A loop proline, with a leucine beside it, marks the site this antibody Fv addresses on proteinase inhibitor I13 from asterids. All structures and outcomes here were computed, not measured.

Target: MLHVLNAQSRMSSSGCKGKDSWPELVGAKGEAAATTIEKENPLVNAIVILEGTATTRDFRCDRVWVWVNHKGVVTRTPIIT

Starting Fv: VH: QVQLQESGPGLVKPSETLSLTCTVSGFTDDPDLFHWVRQAPGKGLEWLGVIINDGDAYYNTPFTSRLTISVDTSKNQFSLKLSSVTAADTAVYYCARLEGGYRLHWGQGTLVTVSS VL: EIVLTQSPDFQSVTPKEKVTITCRASQSVSSNLHWYQQKPDQSPKLLIKHASELVSGIPSRFSGSGSGTDFTLTINSLEAEDAATYYCQQKAGARLTFGQGTKLEIK

Modelled complex:
Amino acid sequence: MLHVLNAQSRMSSSGCKGKDSWPELVGAKGEAAATTIEKENPLVNAIVILEGTATTRDFRCDRVWVWVNHKGVVTRTPIIT
Amino acid sequence: QVQLQESGPGLVKPSETLSLTCTVSGFTDDPDLFHWVRQAPGKGLEWLGVIINDGDAYYNTPFTSRLTISVDTSKNQFSLKLSSVTAADTAVYYCARLEGGYRLHWGQGTLVTVSS
Amino acid sequence: EIVLTQSPDFQSVTPKEKVTITCRASQSVSSNLHWYQQKPDQSPKLLIKHASELVSGIPSRFSGSGSGTDFTLTINSLEAEDAATYYCQQKAGARLTFGQGTKLEIK
Repeated sequence: MLHVLNAQSRMSSSGCKGKDSWPELVGAKGEAAATTIEKENPLVNAIVILEGTATTRDFRCDRVWVWVNHKGVVTRTPIIT
Repeated sequence: QVQLQESGPGLVKPSETLSLTCTVSGFTDDPDLFHWVRQAPGKGLEWLGVIINDGDAYYNTPFTSRLTISVDTSKNQFSLKLSSVTAADTAVYYCARLEGGYRLHWGQGTLVTVSS
Repeated sequence: EIVLTQSPDFQSVTPKEKVTITCRASQSVSSNLHWYQQKPDQSPKLLIKHASELVSGIPSRFSGSGSGTDFTLTINSLEAEDAATYYCQQKAGARLTFGQGTKLEIK
């Protein structure tokens, strides 16, 4: 069965397509979390970023910040933002 | 394993519509994104477009007026139609599935020649 | 729109020597840059994912490095079977971009 059209393609509460939040990834290694995020929503790029780094104030449906501490461990729920 | 096979006419006349189908077999639980990529003889890879989970398609800018990508879930197929072709559209056409958010799995490719 | 520019376009190389191919992105792609090998009449084959991660089954003479806009594919000791065209590739949202390709030939 071809999975091109599934229920996960519907707009989420953020107004973006697909899964938009990954609370289960807090505490995971950042690179593994980024891989999982892009696997579960292939419309986004997951970008690992160190806590405290300045980011732009724009909103984008194709971006998920994966905030990590100095050990590379996810510290915040990754979300489309 | 997901497998992809391109099919369609190998010869298309100028000004007509090039039409190709990609048949998909095998399945995963991951969301599927299916791409078309072409390669003119002796040239590089050129991304044409993608069909996403809800049937929406995104096209590379030069092709937005001529290209349609569609899906038929009952046949496990997605298709490409490129209108108003010229010799410049002669190429090997690949379908490809994005797996795991990063890895493209490619079909074998099919040569389409645009000639009178 | 992101453009990937590879260098060189063509290189003739003696076996056993080190080969370096570069890819420059017009804007940051972070580590979302992948390298493919394509031999004549074949589909592209993934070598390196996420800039530096060697794909299972690919010989360890292949390595990748870089982040942001500047990326490098290295073949540390060229083998005859490495004669091929190499492409960098990125995905931004649903869209793909390929570099123009680097053709390697054996002297």

Binder residues carry H: or L: for the heavy or light chain, and target residues have no prefix. Numbering is sequential along each chain.

At the start, H:P31, H:L33 and H:I52 covered that pair, P42 and L43, while H:D54 and H:D56 formed salt bridges with K17. L:K91 hydrogen-bonded to the backbone of P42 and V44, and both it and L:G93 used their own backbones to bond with N45.

## Variant 1: H:P31L/L:N32F

When H:P31L/L:N32F was introduced, predicted binding weakened. The phenylalanine lay against N45, I47 and R63, where the asparagine had only grazed E38, N45 and A46. The leucine lost the proline's contact with P42 and found no steady partner. The Fv also docked differently, so neither edit could be blamed alone. The start remained the running best.

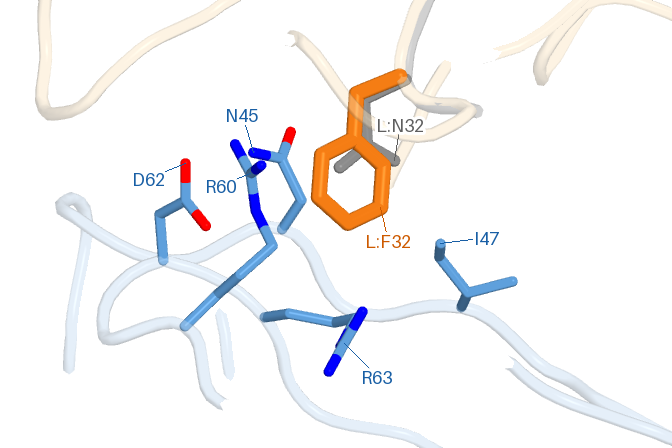
L:N32F near N45, I47 and R63, with the old binder laid onto the new pose, the old side chain gray, the new one orange and target residues blue. The close-ups each come from a single predicted structure, whose polar contacts are dashed; the description keeps to bonds found in a majority of the models.

## Variant 2: H:G100D

Per the model, H:G100D left binding about level with the running best. This CDR-H3 glycine had skimmed the helix at T35, E38 and K39, and aspartate added a salt bridge with K39. An exposed ion pair may barely repay the cost of shedding water, which could explain the flat result. The edit was set aside.

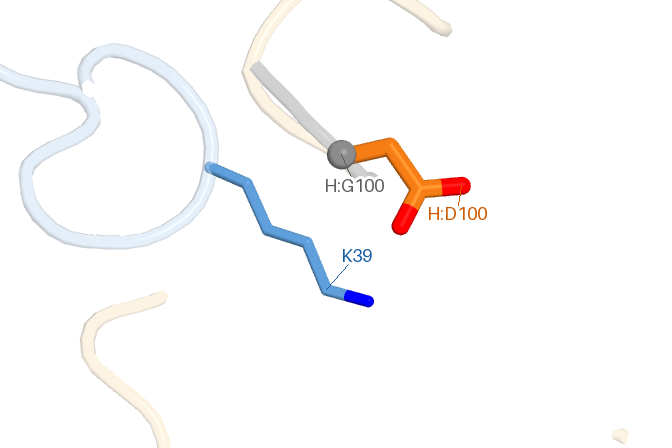
H:G100D beside K39.

## Variant 3: H:D54L/H:D56I

H:D54L/H:D56I was predicted to be unfavorable. Both CDR-H2 salt bridges with K17 vanished, and in a different pose both new side chains met L50, with the isoleucine also reaching H70 of the target. The acidic pair probably helped locate the loop at K17, which hydrocarbon side chains could not do by charge. The aspartates stayed.

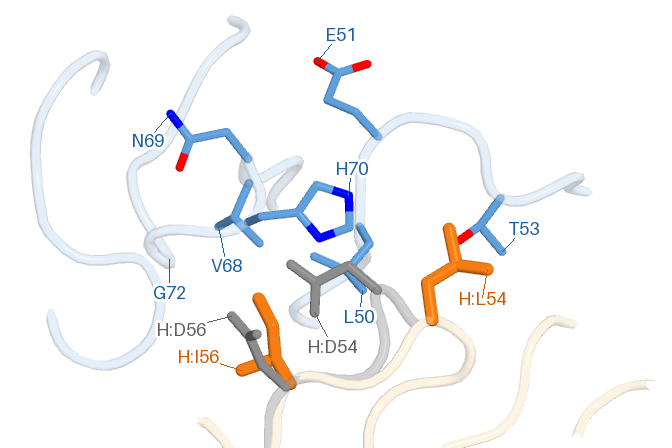
H:D54L/H:D56I near target residues L50 and H70, with the old binder laid onto the new pose.

## Variant 4: H:G100D/L:S31K/L:N32F

In the H:G100D/L:S31K/L:N32F variant, the modelled hold on the target was stronger. L:K31 formed a salt bridge with E31, where serine had lacked a steady partner. L:F32 replaced the asparagine's glancing contacts with packing against N45 and I47, while H:D100 only brushed E38 and K39. The added charge pair and ring surface in CDR-L1 plausibly helped, but the gain belonged to the three edits together. This became the running best.

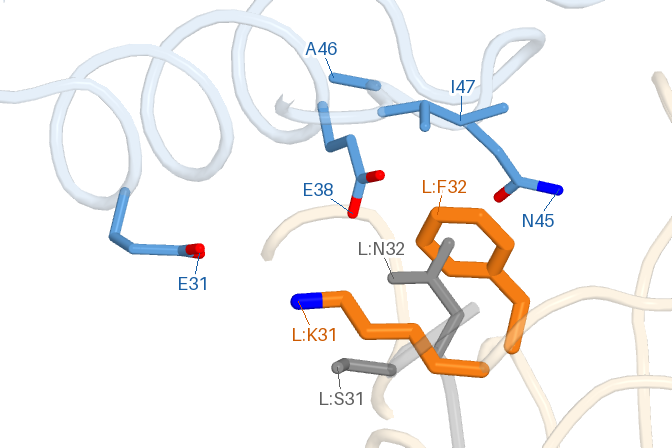
L:S31K/L:N32F with E31, N45 and I47.

## Variant 5: H:D100Y

With H:D100Y introduced, computed binding weakened. Tyrosine rested against K39, which the aspartate had merely brushed, and L:F32 gained contact with A46, but the bridge from L:K31 to E31 was lost. The bulky ring may have disturbed the fit along the helix. H:D100 was retained.

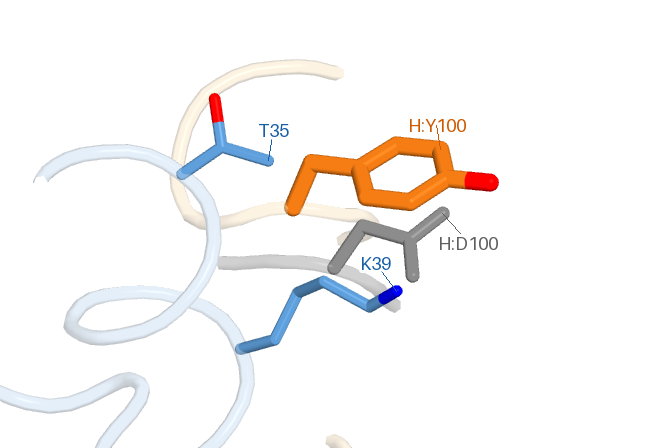
H:D100Y beside T35 and K39.

## Variant 6: H:P31L

Per the model, binding after H:P31L moved upward. Proline had contacted E40 and P42, whereas leucine reached K17, P42 and L43. The pose shifted and the bridge from L:K31 to E31 broke, but fuller nonpolar coverage of the loop apparently outweighed that loss. This leucine had found no steady partner in variant 1, so its role seemed to depend on background and pose. It was carried forward.

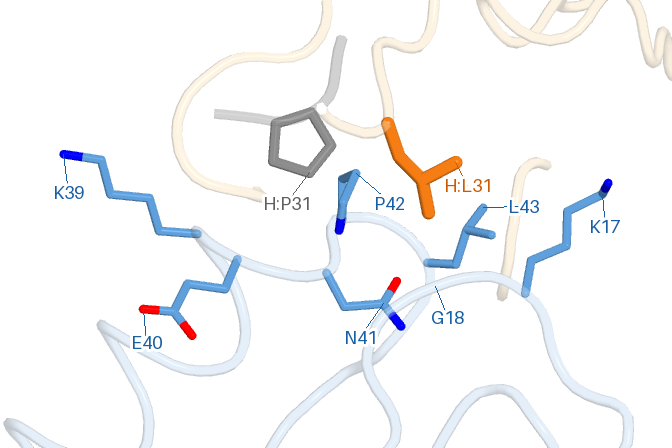
H:P31L among K17, P42 and L43.

## Variant 7: H:L31Y/H:L33I/H:D56I

H:L31Y/H:L33I/H:D56I came out strongly unfavorable in the prediction. The two leucines had covered P42 and L43, and the aspartate had paired with K17. No reliable pose emerged, leaving the new contacts unknown. Added bulk, altered branching and lost charge could each have contributed, and none of the edits was kept.

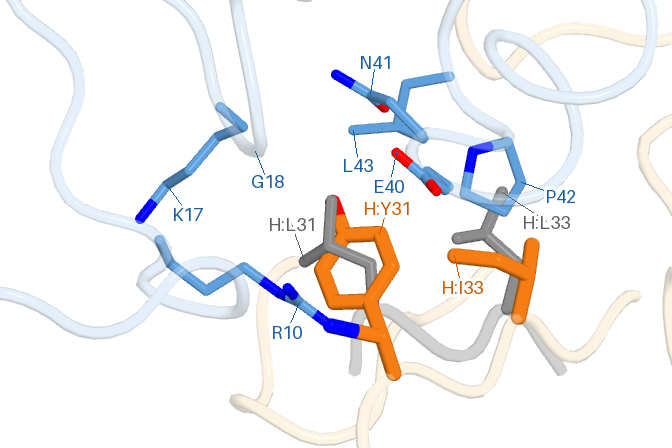
H:L31Y/H:L33I with K17, P42 and L43.

## Variant 8: H:D100S/L:K91W/L:G93W

In the H:D100S/L:K91W/L:G93W variant, the predicted hold was far weaker. Beforehand, L:K91 had hydrogen-bonded to P42, V44 and N45, while H:D100 and L:G93 made only light contacts. Afterward, the Fv could not be placed with confidence. Two tryptophans may have crowded CDR-L3 while removing the lysine's bonds, though no edit was isolated. The running best stood.

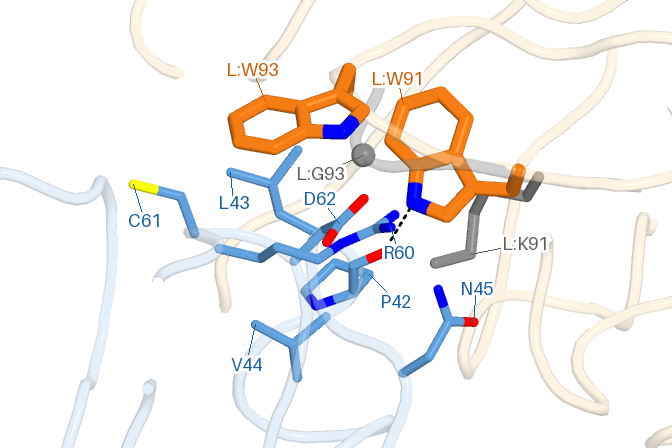
L:K91W/L:G93W with P42, V44, N45 and D62.

## Variant 9: L:K91M/L:A94F

Introducing L:K91M/L:A94F weakened predicted binding sharply. Methionine kept the main-chain bond to N45 but, lacking lysine's ammonium group, lost the bonds to the P42 and V44 backbone. Phenylalanine packed against L43, which alanine had hardly reached, and L:K31 regained its bridge with E31. The missing lysine bonds were the likeliest cause, although the phenylalanine could have carried its own cost. Both edits were dropped.

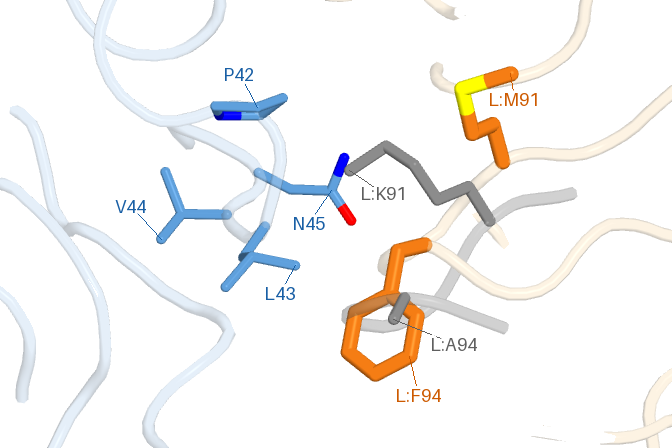
L:K91M/L:A94F along P42, L43, V44 and N45.

## Variant 10: H:T28S

Modelled binding after H:T28S moved neither up nor down to any clear degree. Neither threonine nor serine made steady target contact from this CDR-H1 position, so the lost methyl group presumably mattered little. Threonine stayed.

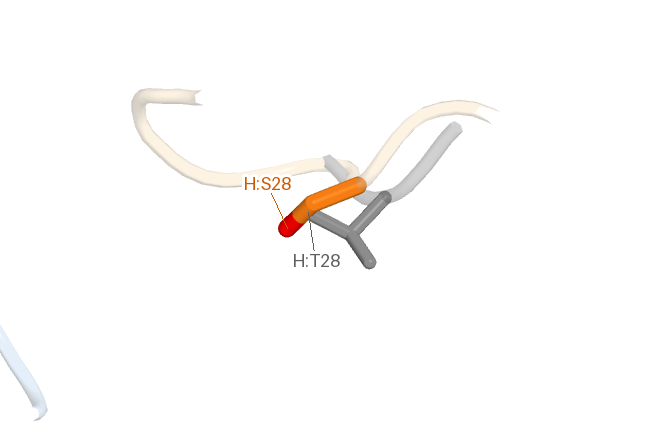
H:T28S, with no target residue close enough to draw.

## Variant 11: H:L98W/L:A92H

H:L98W/L:A92H was computed to be favorable. The tryptophan only grazed P42, as leucine had, and the histidine traded alanine's faint contact with D62 for faint ones with N45 and R60. These contacts did not explain the gain. Both edits entered the running best.

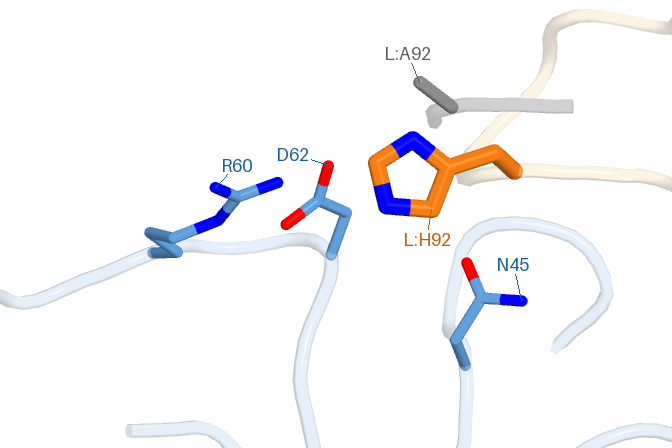
L:A92H near N45, R60 and D62.

## Variant 12: L:G93N

In the L:G93N variant, the expected hold was weaker. Asparagine packed against D62 and hydrogen-bonded to it, but the glycine's backbone bond to N45 disappeared, along with the bond from L:K91 to V44. Glycine's small size or flexibility probably let CDR-L3 sit in register with this stretch. It was retained.

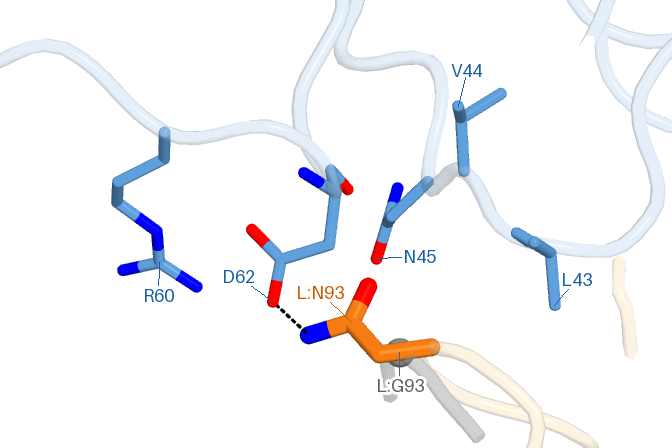
L:G93N with V44, N45 and D62.

## Variant 13: H:L31Q/L:K91Q

Once H:L31Q/L:K91Q was introduced, predicted binding fell steeply. Leucine's packing on K17, P42 and L43 was gone, as were lysine's bonds to P42, V44 and N45. In a different pose, H:Q31 met N69 and T75, while L:Q91 met V26 and G27. Losing both grips on the loop likely let the Fv settle elsewhere. Neither edit was kept.

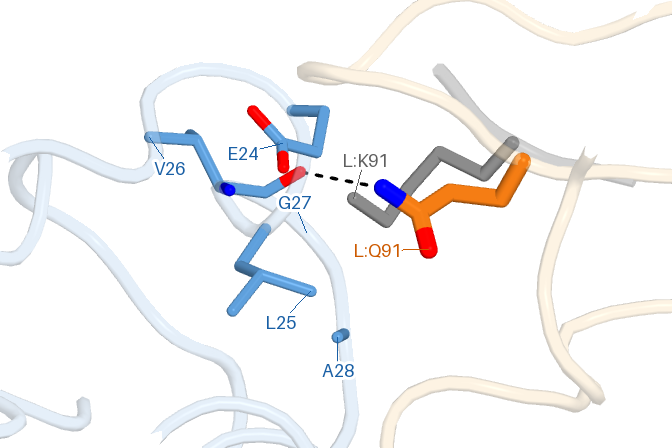
L:K91Q near V26 and G27, with the old binder laid onto the new pose.

## Variant 14: H:L31I/H:G101A

Per the model, binding after H:L31I/H:G101A dropped far below the running best. Isoleucine kept the leucine's partners K17, P42 and L43, alanine pressed on E38 and K39 where glycine had skimmed them, and L:H92 gained a hydrogen bond to R60. Nothing in those contacts accounted for the drop, though strain from branching or from the added methyl was possible. Both edits were discarded.

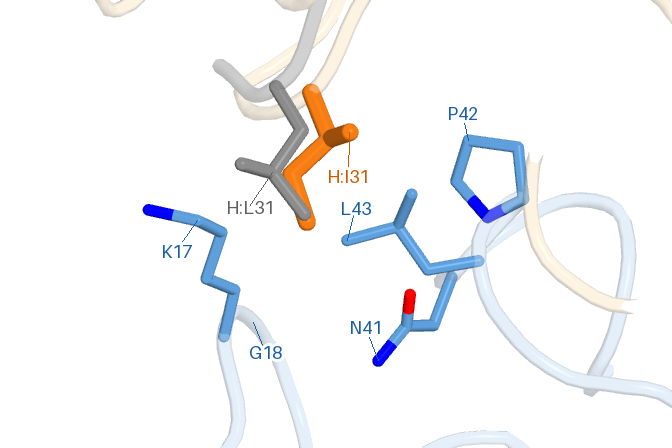
H:L31I among K17, P42 and L43.

## Variant 15: L:K31S

L:K31S had essentially no predicted effect. The lysine had been hydrogen-bonding to T35 and the backbone of E31, and serine made no lasting contact. Those bonds from a flexible side chain were apparently worth little in this background. The running best kept its lysine.

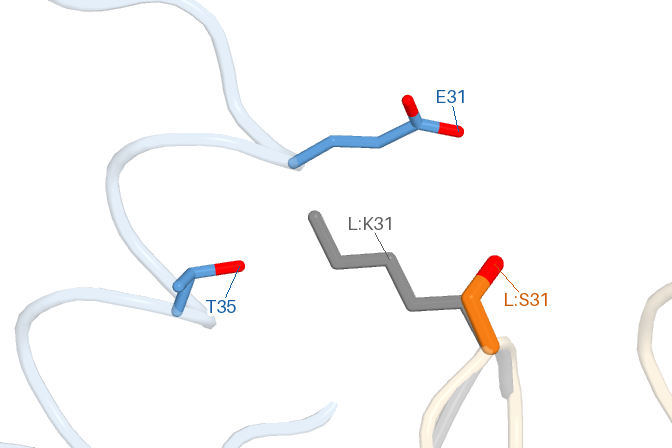
L:K31S beside E31 and T35.

## What the predictions favored

The best design overall was variant 11, carrying H:P31L/H:L98W/H:G100D and L:S31K/L:N32F/L:A92H. It was predicted to bind far better than the start, with a confidently modelled interface.

Its sequence: VH: QVQLQESGPGLVKPSETLSLTCTVSGFTDDLDLFHWVRQAPGKGLEWLGVIINDGDAYYNTPFTSRLTISVDTSKNQFSLKLSSVTAADTAVYYCARWEDGYRLHWGQGTLVTVSS VL: EIVLTQSPDFQSVTPKEKVTITCRASQSVSKFLHWYQQKPDQSPKLLIKHASELVSGIPSRFSGSGSGTDFTLTINSLEAEDAATYYCQQKHGARLTFGQGTKLEIK

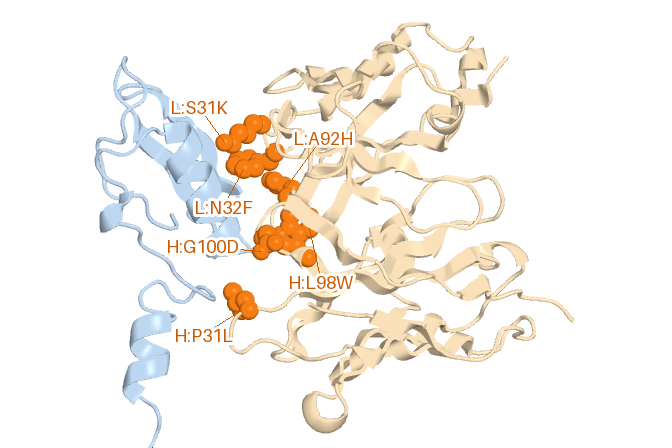
The whole final complex, with the target pale blue, the binder pale orange and side chains that differ from the start as orange spheres.

The predictions favored a binder that held the target's P42 to N45 stretch in two ways. Aliphatic side chains at H:L31, H:L33 and H:I52 covered P42 and L43, while L:K91 bonded to the target backbone and glycine at L:93 bonded to N45. Around them, the acidic H:D54 and H:D56 paired with K17, and aromatic L:F32 ended up against A34, T35 and E38 on the helix. L:F32, H:W98 and L:H92 were favored only within combinations, and H:T28 and L:K31 each tolerated serine.

They disfavored tyrosine at H:100, asparagine at L:93, and every combination that replaced L:K91, H:L31, H:G101 or the CDR-H2 aspartates. In these models, the trade to avoid was gaining a peripheral contact at the expense of the K17 salt bridges or the backbone hydrogen bonds along the central loop.